Student: The target is DOPA 4,5-dioxygenase from Acinetobacter: MNSRCQSMQYHAHIFFDLEDEQEIICLREHLLHIFPKRIFVGRLLNRAVGPLPKPMFQLEYENVDADYVHQMLSQECLGFSVLIHPILDHEIEAHTTYATWLGVPLELYLDKL

The starting binder is a nanobody: EVQLVESGGGLVQAGGSLRLSCAASGSNFGGSFNRWYRQAPGKQRELVASIFVRGPTFYVDSVKGRFTISRDNAENTLYLQMNSLKPEDTAVYYCWDAKVSRPGETYWGQGTQVTVSS

Predicted structure:
């Protein structure tokens, strides 16, 4: 039997508007400081990419860290839209049914999954 | 109901200092992300400074080194210390709040006028 919770990976996307880029750089540097190295903090992407409708940076982490990361993001990324989703073969379900939004949800470009 | 009230604005000569305060009622600043904005006549409102939930601060380049944002959760007050004021700092200053308990909602103060004379 496959234990999806035990082996699951997550992505979290912290979205921002370009006018706030310098503020979000400050936030990203703070997250790099507080998260252990096993939690990957990606670089800023300053445009929409694939299904993602706005500039963002992302975190990548394992299920064992999910509760910790999600609690920290709900506090540290307050005021920003955050998409949290598992990595699943069925990508539309991962980004919809199994996704969680912090802040204001955004419309994803699901046709690009 | 959350209300934010700014105070401490006024007229000051260039090079002077002012300390703005923002008091919250109906709520507190525990679990808050806060910003100060300002709006000069005929201009769009602009971000001045931010303080994240756990305390890291951010300043726009035009005020960096001159302004300090801080928050006193025991007194439920947000501050902006403004030193070395310049005429271009003349604006209405607004307190802004986002709360963990109210995702997607933001709150604005009424604004306080800062006027810097040359």
């Amino acid at each position: 039997m496959n234990s999806r919770c035990q082996s699951m990976q997550y992505h979290a996307h912290i979205f921002f508007d370009l006018e706030d880029e310098q503020e979000i750089i400050c936030l990203r540097e703070h997250l790099l400081h507080i998260f252990p190295k096993r939690i990957f903090v990606g670089r800023l992407l300053n445009r929409a990419v694939g299904p993602l409708p706005k500039p963002m940076f992302q975190l990548e982490y394992e299920n064992v860290d999910a509760d910790y990361v999600h609690q920290m993001l709900s506090q540290e990324c307050l005021g920003f839209s955050v998409l949290i989703h598992p990595i699943l073969d069925h990508e539309i379900e991962a980004h919809t049914t199994y996704a969680t939004w912090l802040g204001v949800p955004l419309e994803l470009y699901l046709d690009k999954l | 109901e959350v209300q934010l009230v700014e105070s401490g604005g006024g007229l000051v000569q260039a090079g002077g200092s002012l300390r703005l305060s923002c008091a919250a009622s109906g709520s507190n600043f525990g679990g808050s992300f806060n910003r100060w904005y300002r709006q000069a006549p005929g201009k769009q409102r602009e971000l001045v400074a931010s303080i994240f939930v756990r305390g890291p601060t951010f300043y726009v380049d035009s005020v960096k080194g001159r302004f300090t944002i801080s928050r006193d959760n025991a007194e439920n007050t947000l501050y902006l210390q403004m030193n070395s004021l310049k005429p271009e700092d003349t604006a209405v200053y607004y307190c802004w709040d986002a709360k963990v308990s109210r995702p997607g909602e933001t709150y604005w103060g009424q604004g306080t006028q800062v006027t810097v004379s040359s």

Where does it sit?

Tutor: On a site that includes the target's helical residues Gln22, Glu23, Cys26, Leu27, His30, Gln75 and Glu76, and a loop carrying Leu78, Gly79 and Phe80. The binder's CDR2 covers the helical part, while CDR1 reaches both Glu23 and the loop. Numbering is sequential along each chain, not by an antibody scheme. All structures and outcomes here are predictions, and real binding may differ.

Student: What does V100I do in the binder's CDR3?

Tutor: It ranks level with the reference, meaning the best design so far, and is not kept. Val100 rests on the target's Leu78, whereas isoleucine rests on Gln75, apparently an even trade.

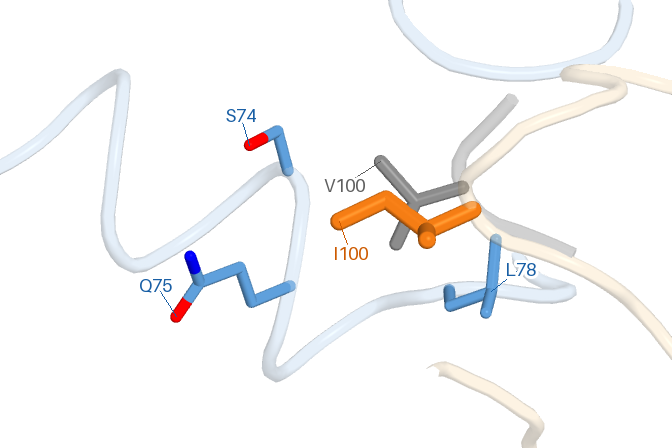
V100I, with the old side chain gray, the new one orange, and target residues Ser74, Gln75 and Leu78 blue. These views use one predicted model apiece and draw its polar contacts as dashes; the text counts only contacts that most of the models share.

Student: And F33P in CDR1?

Tutor: That ranks far worse. Phe33 lies against the target's Leu78, Gly79 and Phe80, and with proline the binder cannot be placed reliably. Proline probably leaves this nonpolar patch uncovered, and may also distort the backbone.

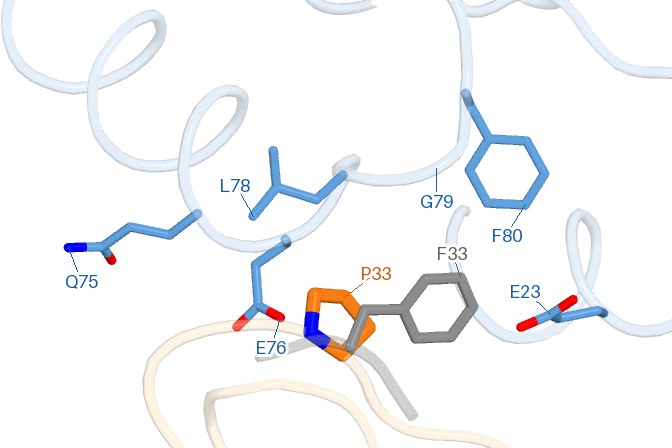
F33P, with target residues including Leu78, Gly79 and Phe80.

Student: What about S32E next door?

Tutor: It is computed to be strongly unfavorable. Ser32 only grazes the target's Leu78, yet glutamate leaves no dependable binding arrangement. A larger, charged group may be unwelcome beside leucine.

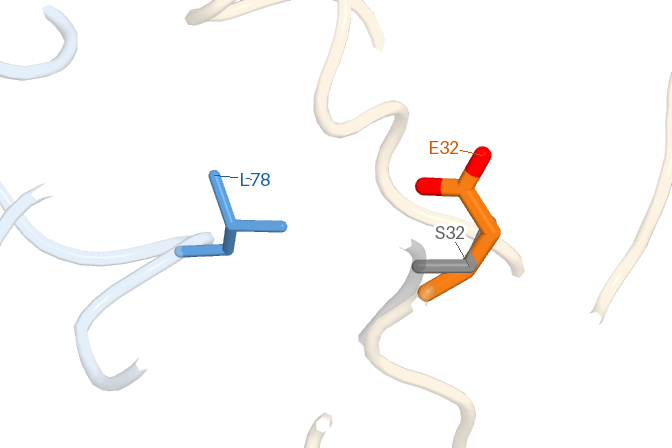
S32E beside the target's Leu78.

Student: How does F33H+R54D+T57Y fare?

Tutor: Far worse in rank, with no trustworthy placement. The variant puts a more polar ring at 33 and a bulky one at 57, where threonine brushes the target's Cys26. It also reverses the charge of Arg54, which in the reference contacts the target's Met72, hydrogen-bonds to Gln75 and forms a salt bridge with Glu76. Any of these could contribute.

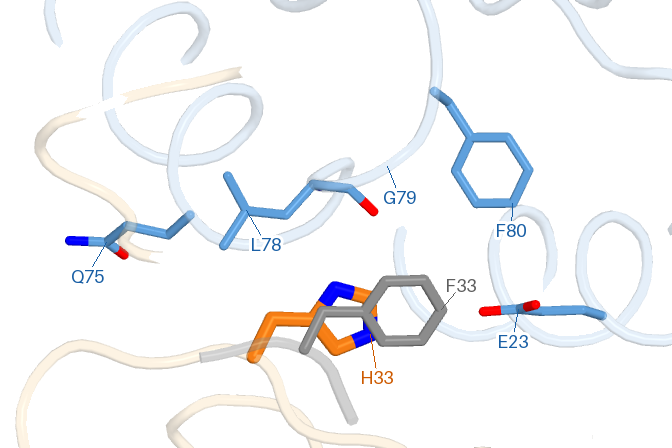
F33H, with target residues including Leu78, Gly79 and Phe80.

Student: And V53L+R54L+T57I, all in CDR2?

Tutor: The ranking hardly moves, so the reference stays. Leu53 meets the target's Gln75 and Leu78 more lightly than valine does, and position 57 still just brushes Cys26. Leu54 leans on the target's Glu76 without arginine's polar bonds, which suggests those are dispensable.

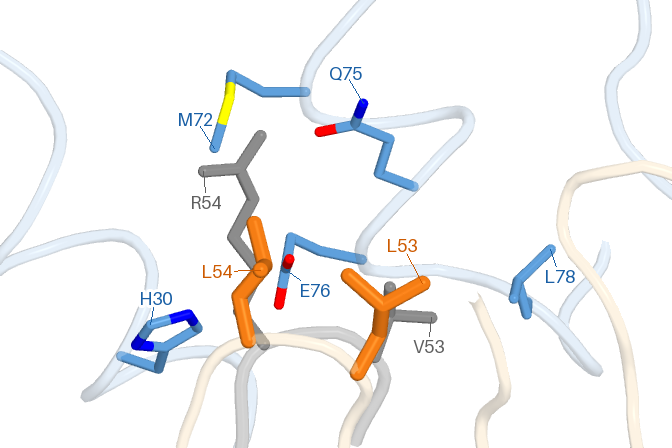
R54L and V53L, with target residues including Gln75, Glu76 and Leu78.

Student: What happens with P103A in CDR3?

Tutor: It is computed to be about neutral and is dropped. Neither side chain keeps a steady contact with the target, although the binder's Phe52 gains one with Cys26.

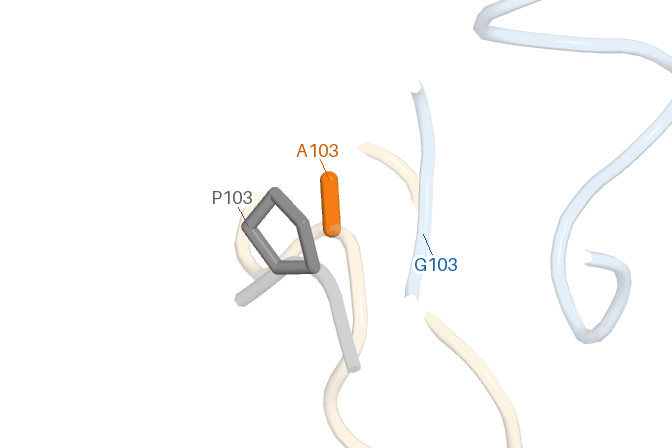
P103A with the target's Gly103.

Student: What does S32G do?

Tutor: It ranks much worse. Glycine grazes the target's Leu78 just as serine does, so the contacts don't explain it. Since glutamate also fares badly, serine may help shape CDR1.

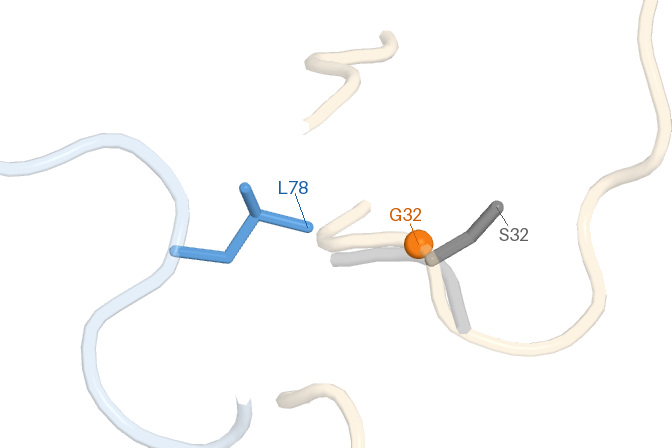
S32G beside the target's Leu78.

Student: And K99N in CDR3?

Tutor: This ranks better and becomes the reference. Lysine and asparagine both only skim the target's Leu78, so the contacts offer no clear reason.

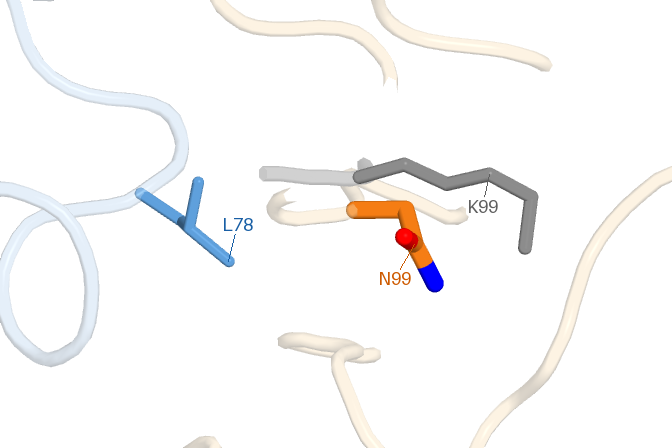
K99N beside the target's Leu78.

Student: How about R35W+F58Y+G104T?

Tutor: The combination is computed to be unfavorable. In the reference, Arg35 forms a salt bridge with the target's Glu23, and Phe58 lies across Gln22, Glu23 and Cys26. The variant sits differently, with Trp35 on the target's His30, Tyr58 on Leu78 and Gly79, and Thr104 without a stable partner. Losing the hold around Glu23 may allow the shift, but no single change is isolated.

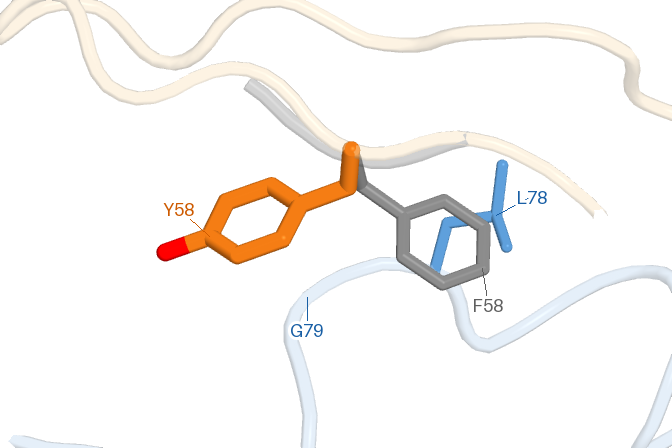
F58Y in overlaid designs, with the target's Leu78 and Gly79.

Student: What does V100I do with Asn99 present?

Tutor: It again ranks about the same and is left out. Both side chains now contact the target's Gln75 and Leu78, so the extra carbon seems to add nothing.

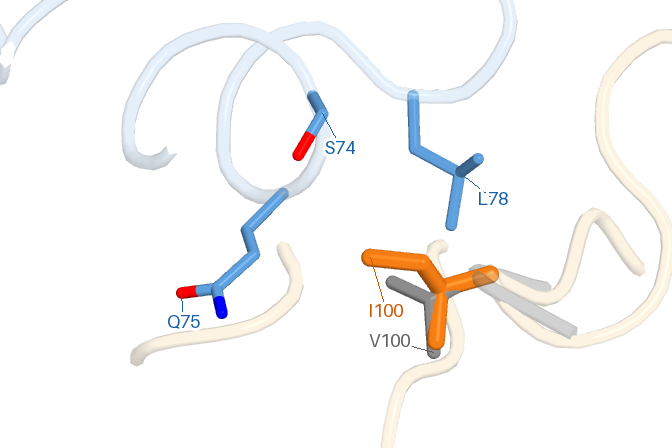
V100I with the target's Ser74, Gln75 and Leu78.

Student: And F52M in CDR2?

Tutor: That is computed to be highly unfavorable. Phe52 presses on the target's Leu27, and with methionine the binder's position becomes uncertain. Both are hydrophobic, so the ring's flat, rigid shape probably matters.

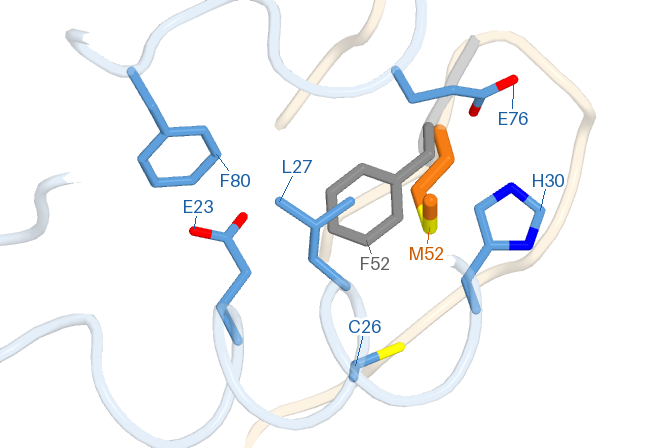
F52M in overlaid designs, with target residues including Glu23, Cys26 and Leu27.

Student: What comes of R35H+S50L+A98M?

Tutor: A far worse ranking. The target's Glu23 loses both its salt bridge to Arg35 and its hydrogen bond to Ser50. The binder reorients, bringing His35 and Leu50 onto the target's His30, while position 98 moves from the edge of Leu78 and Gly79 to Cys26, Glu29 and His30. This again suggests Glu23 is an anchor, though Met98 could share the blame.

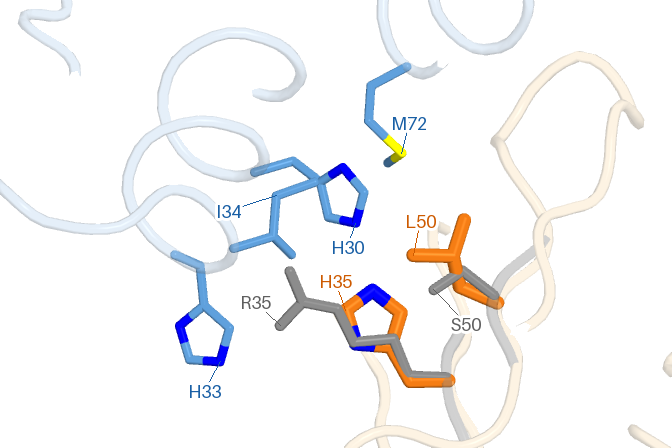
R35H and S50L in overlaid designs, with the target's His30, His33, Ile34 and Met72.

Student: And F58N alone?

Tutor: It ranks worse. The ring's contacts with the target's Gln22, Glu23 and Cys26 disappear, and the binder settles differently, with Asn58 against Leu78. Phenylalanine probably helps set the orientation by covering helix surface that a small polar group cannot.

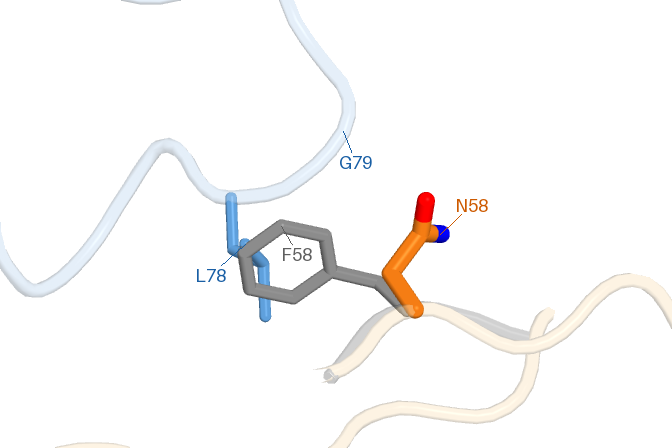
F58N in overlaid designs, with the target's Leu78 and Gly79.

Student: What about S50Y+R54F+P56F?

Tutor: It is computed to be very unfavorable, and no reliable complex emerges. Ser50, Arg54 and Pro56 face the target's Glu23, Glu76 and His30, respectively. Three added rings may crowd that surface, but their effects can't be separated.

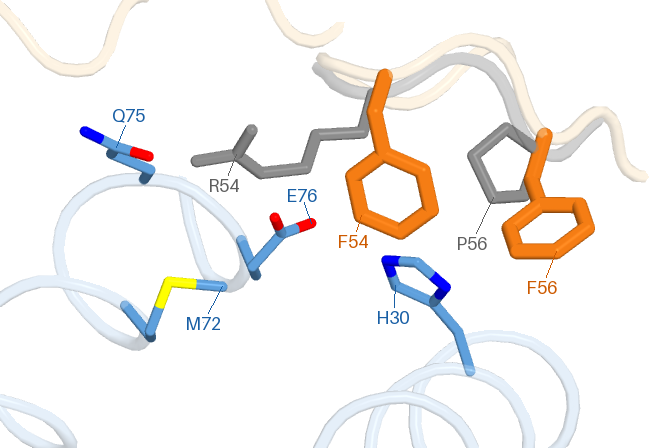
R54F and P56F in overlaid designs, with the target's His30, Met72, Gln75 and Glu76.

Student: How does F33L compare?

Tutor: It ranks far worse. Leucine keeps the contact with the target's Leu78 but misses Phe80. Elsewhere, the binder's Ser50 and Val53 loosen against Glu23 and Leu78, although Arg54 gains Met72. Together with the proline result, this suggests the patch needs phenylalanine's broad nonpolar ring.

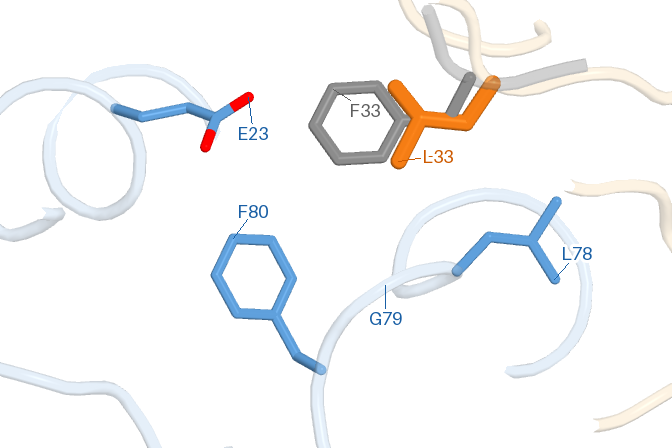
F33L with the target's Glu23, Leu78, Gly79 and Phe80.

Student: And G104R in CDR3?

Tutor: It is computed to be favorable and joins K99N in the reference. Glycine scarcely reaches the target's Gly103 and Val104. Arginine hydrogen-bonds to the backbone of Gly103 and lies against that residue and Pro105, so its length plausibly extends the interface. Meanwhile, the binder's Ala98 replaces Val100 against the target's Leu78.

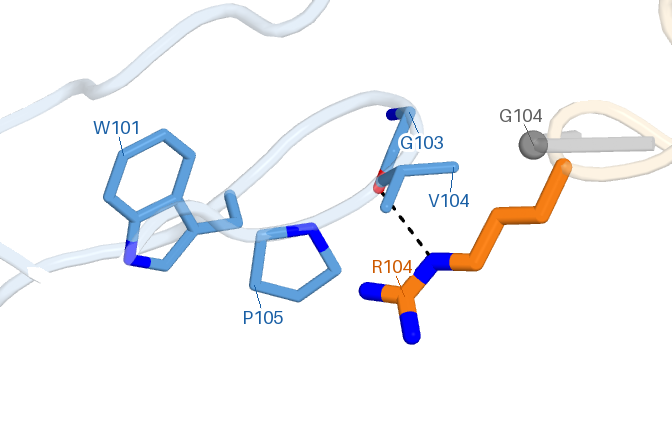
G104R with the target's Trp101, Gly103, Val104 and Pro105.

Student: What does S50D+R54W+F58W do?

Tutor: It ranks much worse, with no convincing placement. Asp50 would put a negative charge where serine hydrogen-bonds to the target's Glu23, and the tryptophans may be too bulky near Glu76 and Cys26. Neither explanation is tested separately.

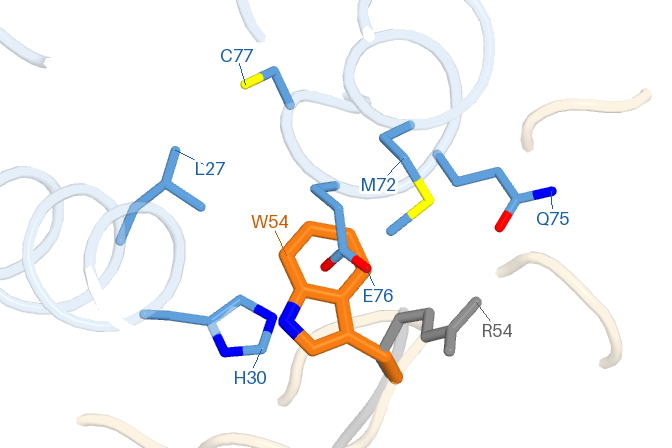
R54W in overlaid designs, with target residues including Met72, Gln75 and Glu76.

Student: And V53L+R54L+P56L?

Tutor: This variant ranks better and is kept. Pro56 rests only on the target's His30, whereas Leu56 also reaches Cys26 and Leu27. Leu54 lies against the target's Gln75 and Glu76 without arginine's polar bonds, and Leu53 makes only glancing contact.

Elsewhere, the binder's Arg35 gains a salt bridge with Asp20, Arg104 meets the target's Val104, and Val100 leaves Gln75 to take Leu78 back from Ala98. The earlier variant containing V53L+R54L is neutral, so Leu56's wider nonpolar contact is a plausible cause, but other differences between the two prevent firm credit.

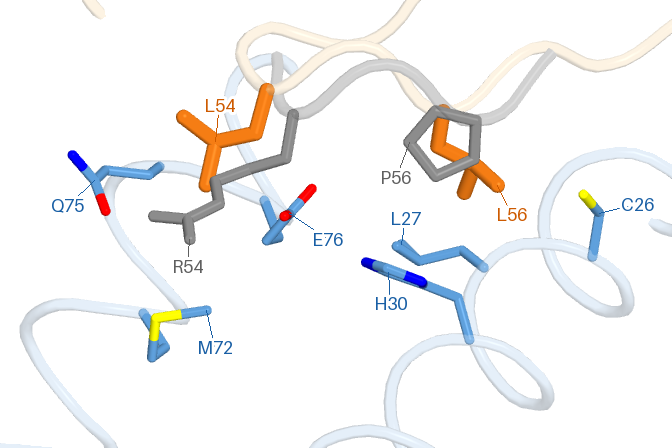
R54L and P56L, with target residues including Cys26, Leu27, His30 and Glu76.

Student: Which design is best overall?

Tutor: The one carrying V53L+R54L+P56L+K99N+G104R, which ranks far better than the start and has a confidently predicted interface: EVQLVESGGGLVQAGGSLRLSCAASGSNFGGSFNRWYRQAPGKQRELVASIFLLGLTFYVDSVKGRFTISRDNAENTLYLQMNSLKPEDTAVYYCWDANVSRPRETYWGQGTQVTVSS

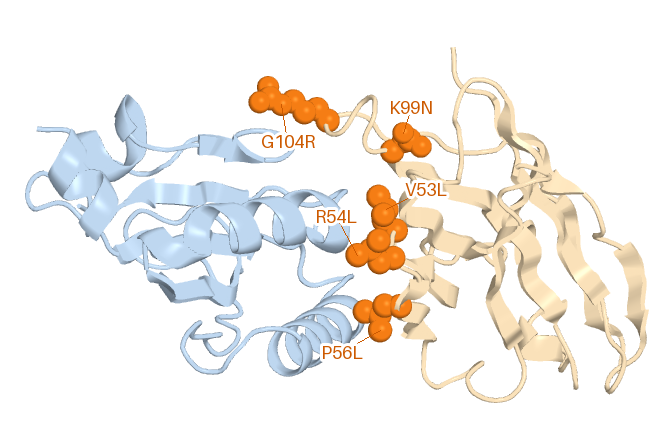
The final complex, with the target pale blue, the binder pale orange, and side chains that differ from the start as orange spheres.

Student: So what does this target want from a binder?

Tutor: The predictions favor three aromatic contacts: the binder's Phe33 on the target's Leu78 and Phe80, Phe52 on Glu23 and Leu27, and Phe58 on Gln22, Glu23 and Cys26. They favor a positive Arg35 facing the target's acidic Asp20 and Glu23, with a small hydrogen-bonding Ser50 alongside. Around that core, they prefer the leucines at 53, 54 and 56 as a set, Asn99 for unclear reasons, and a long Arg104 reaching the target's backbone at Gly103.

They argue against replacing those phenylalanines, even with leucine at 33 or methionine at 52, and against combinations that remove the polar partners of the target's Glu23. They also favor leaving the binder's Ser32 alone, however slight its contact looks.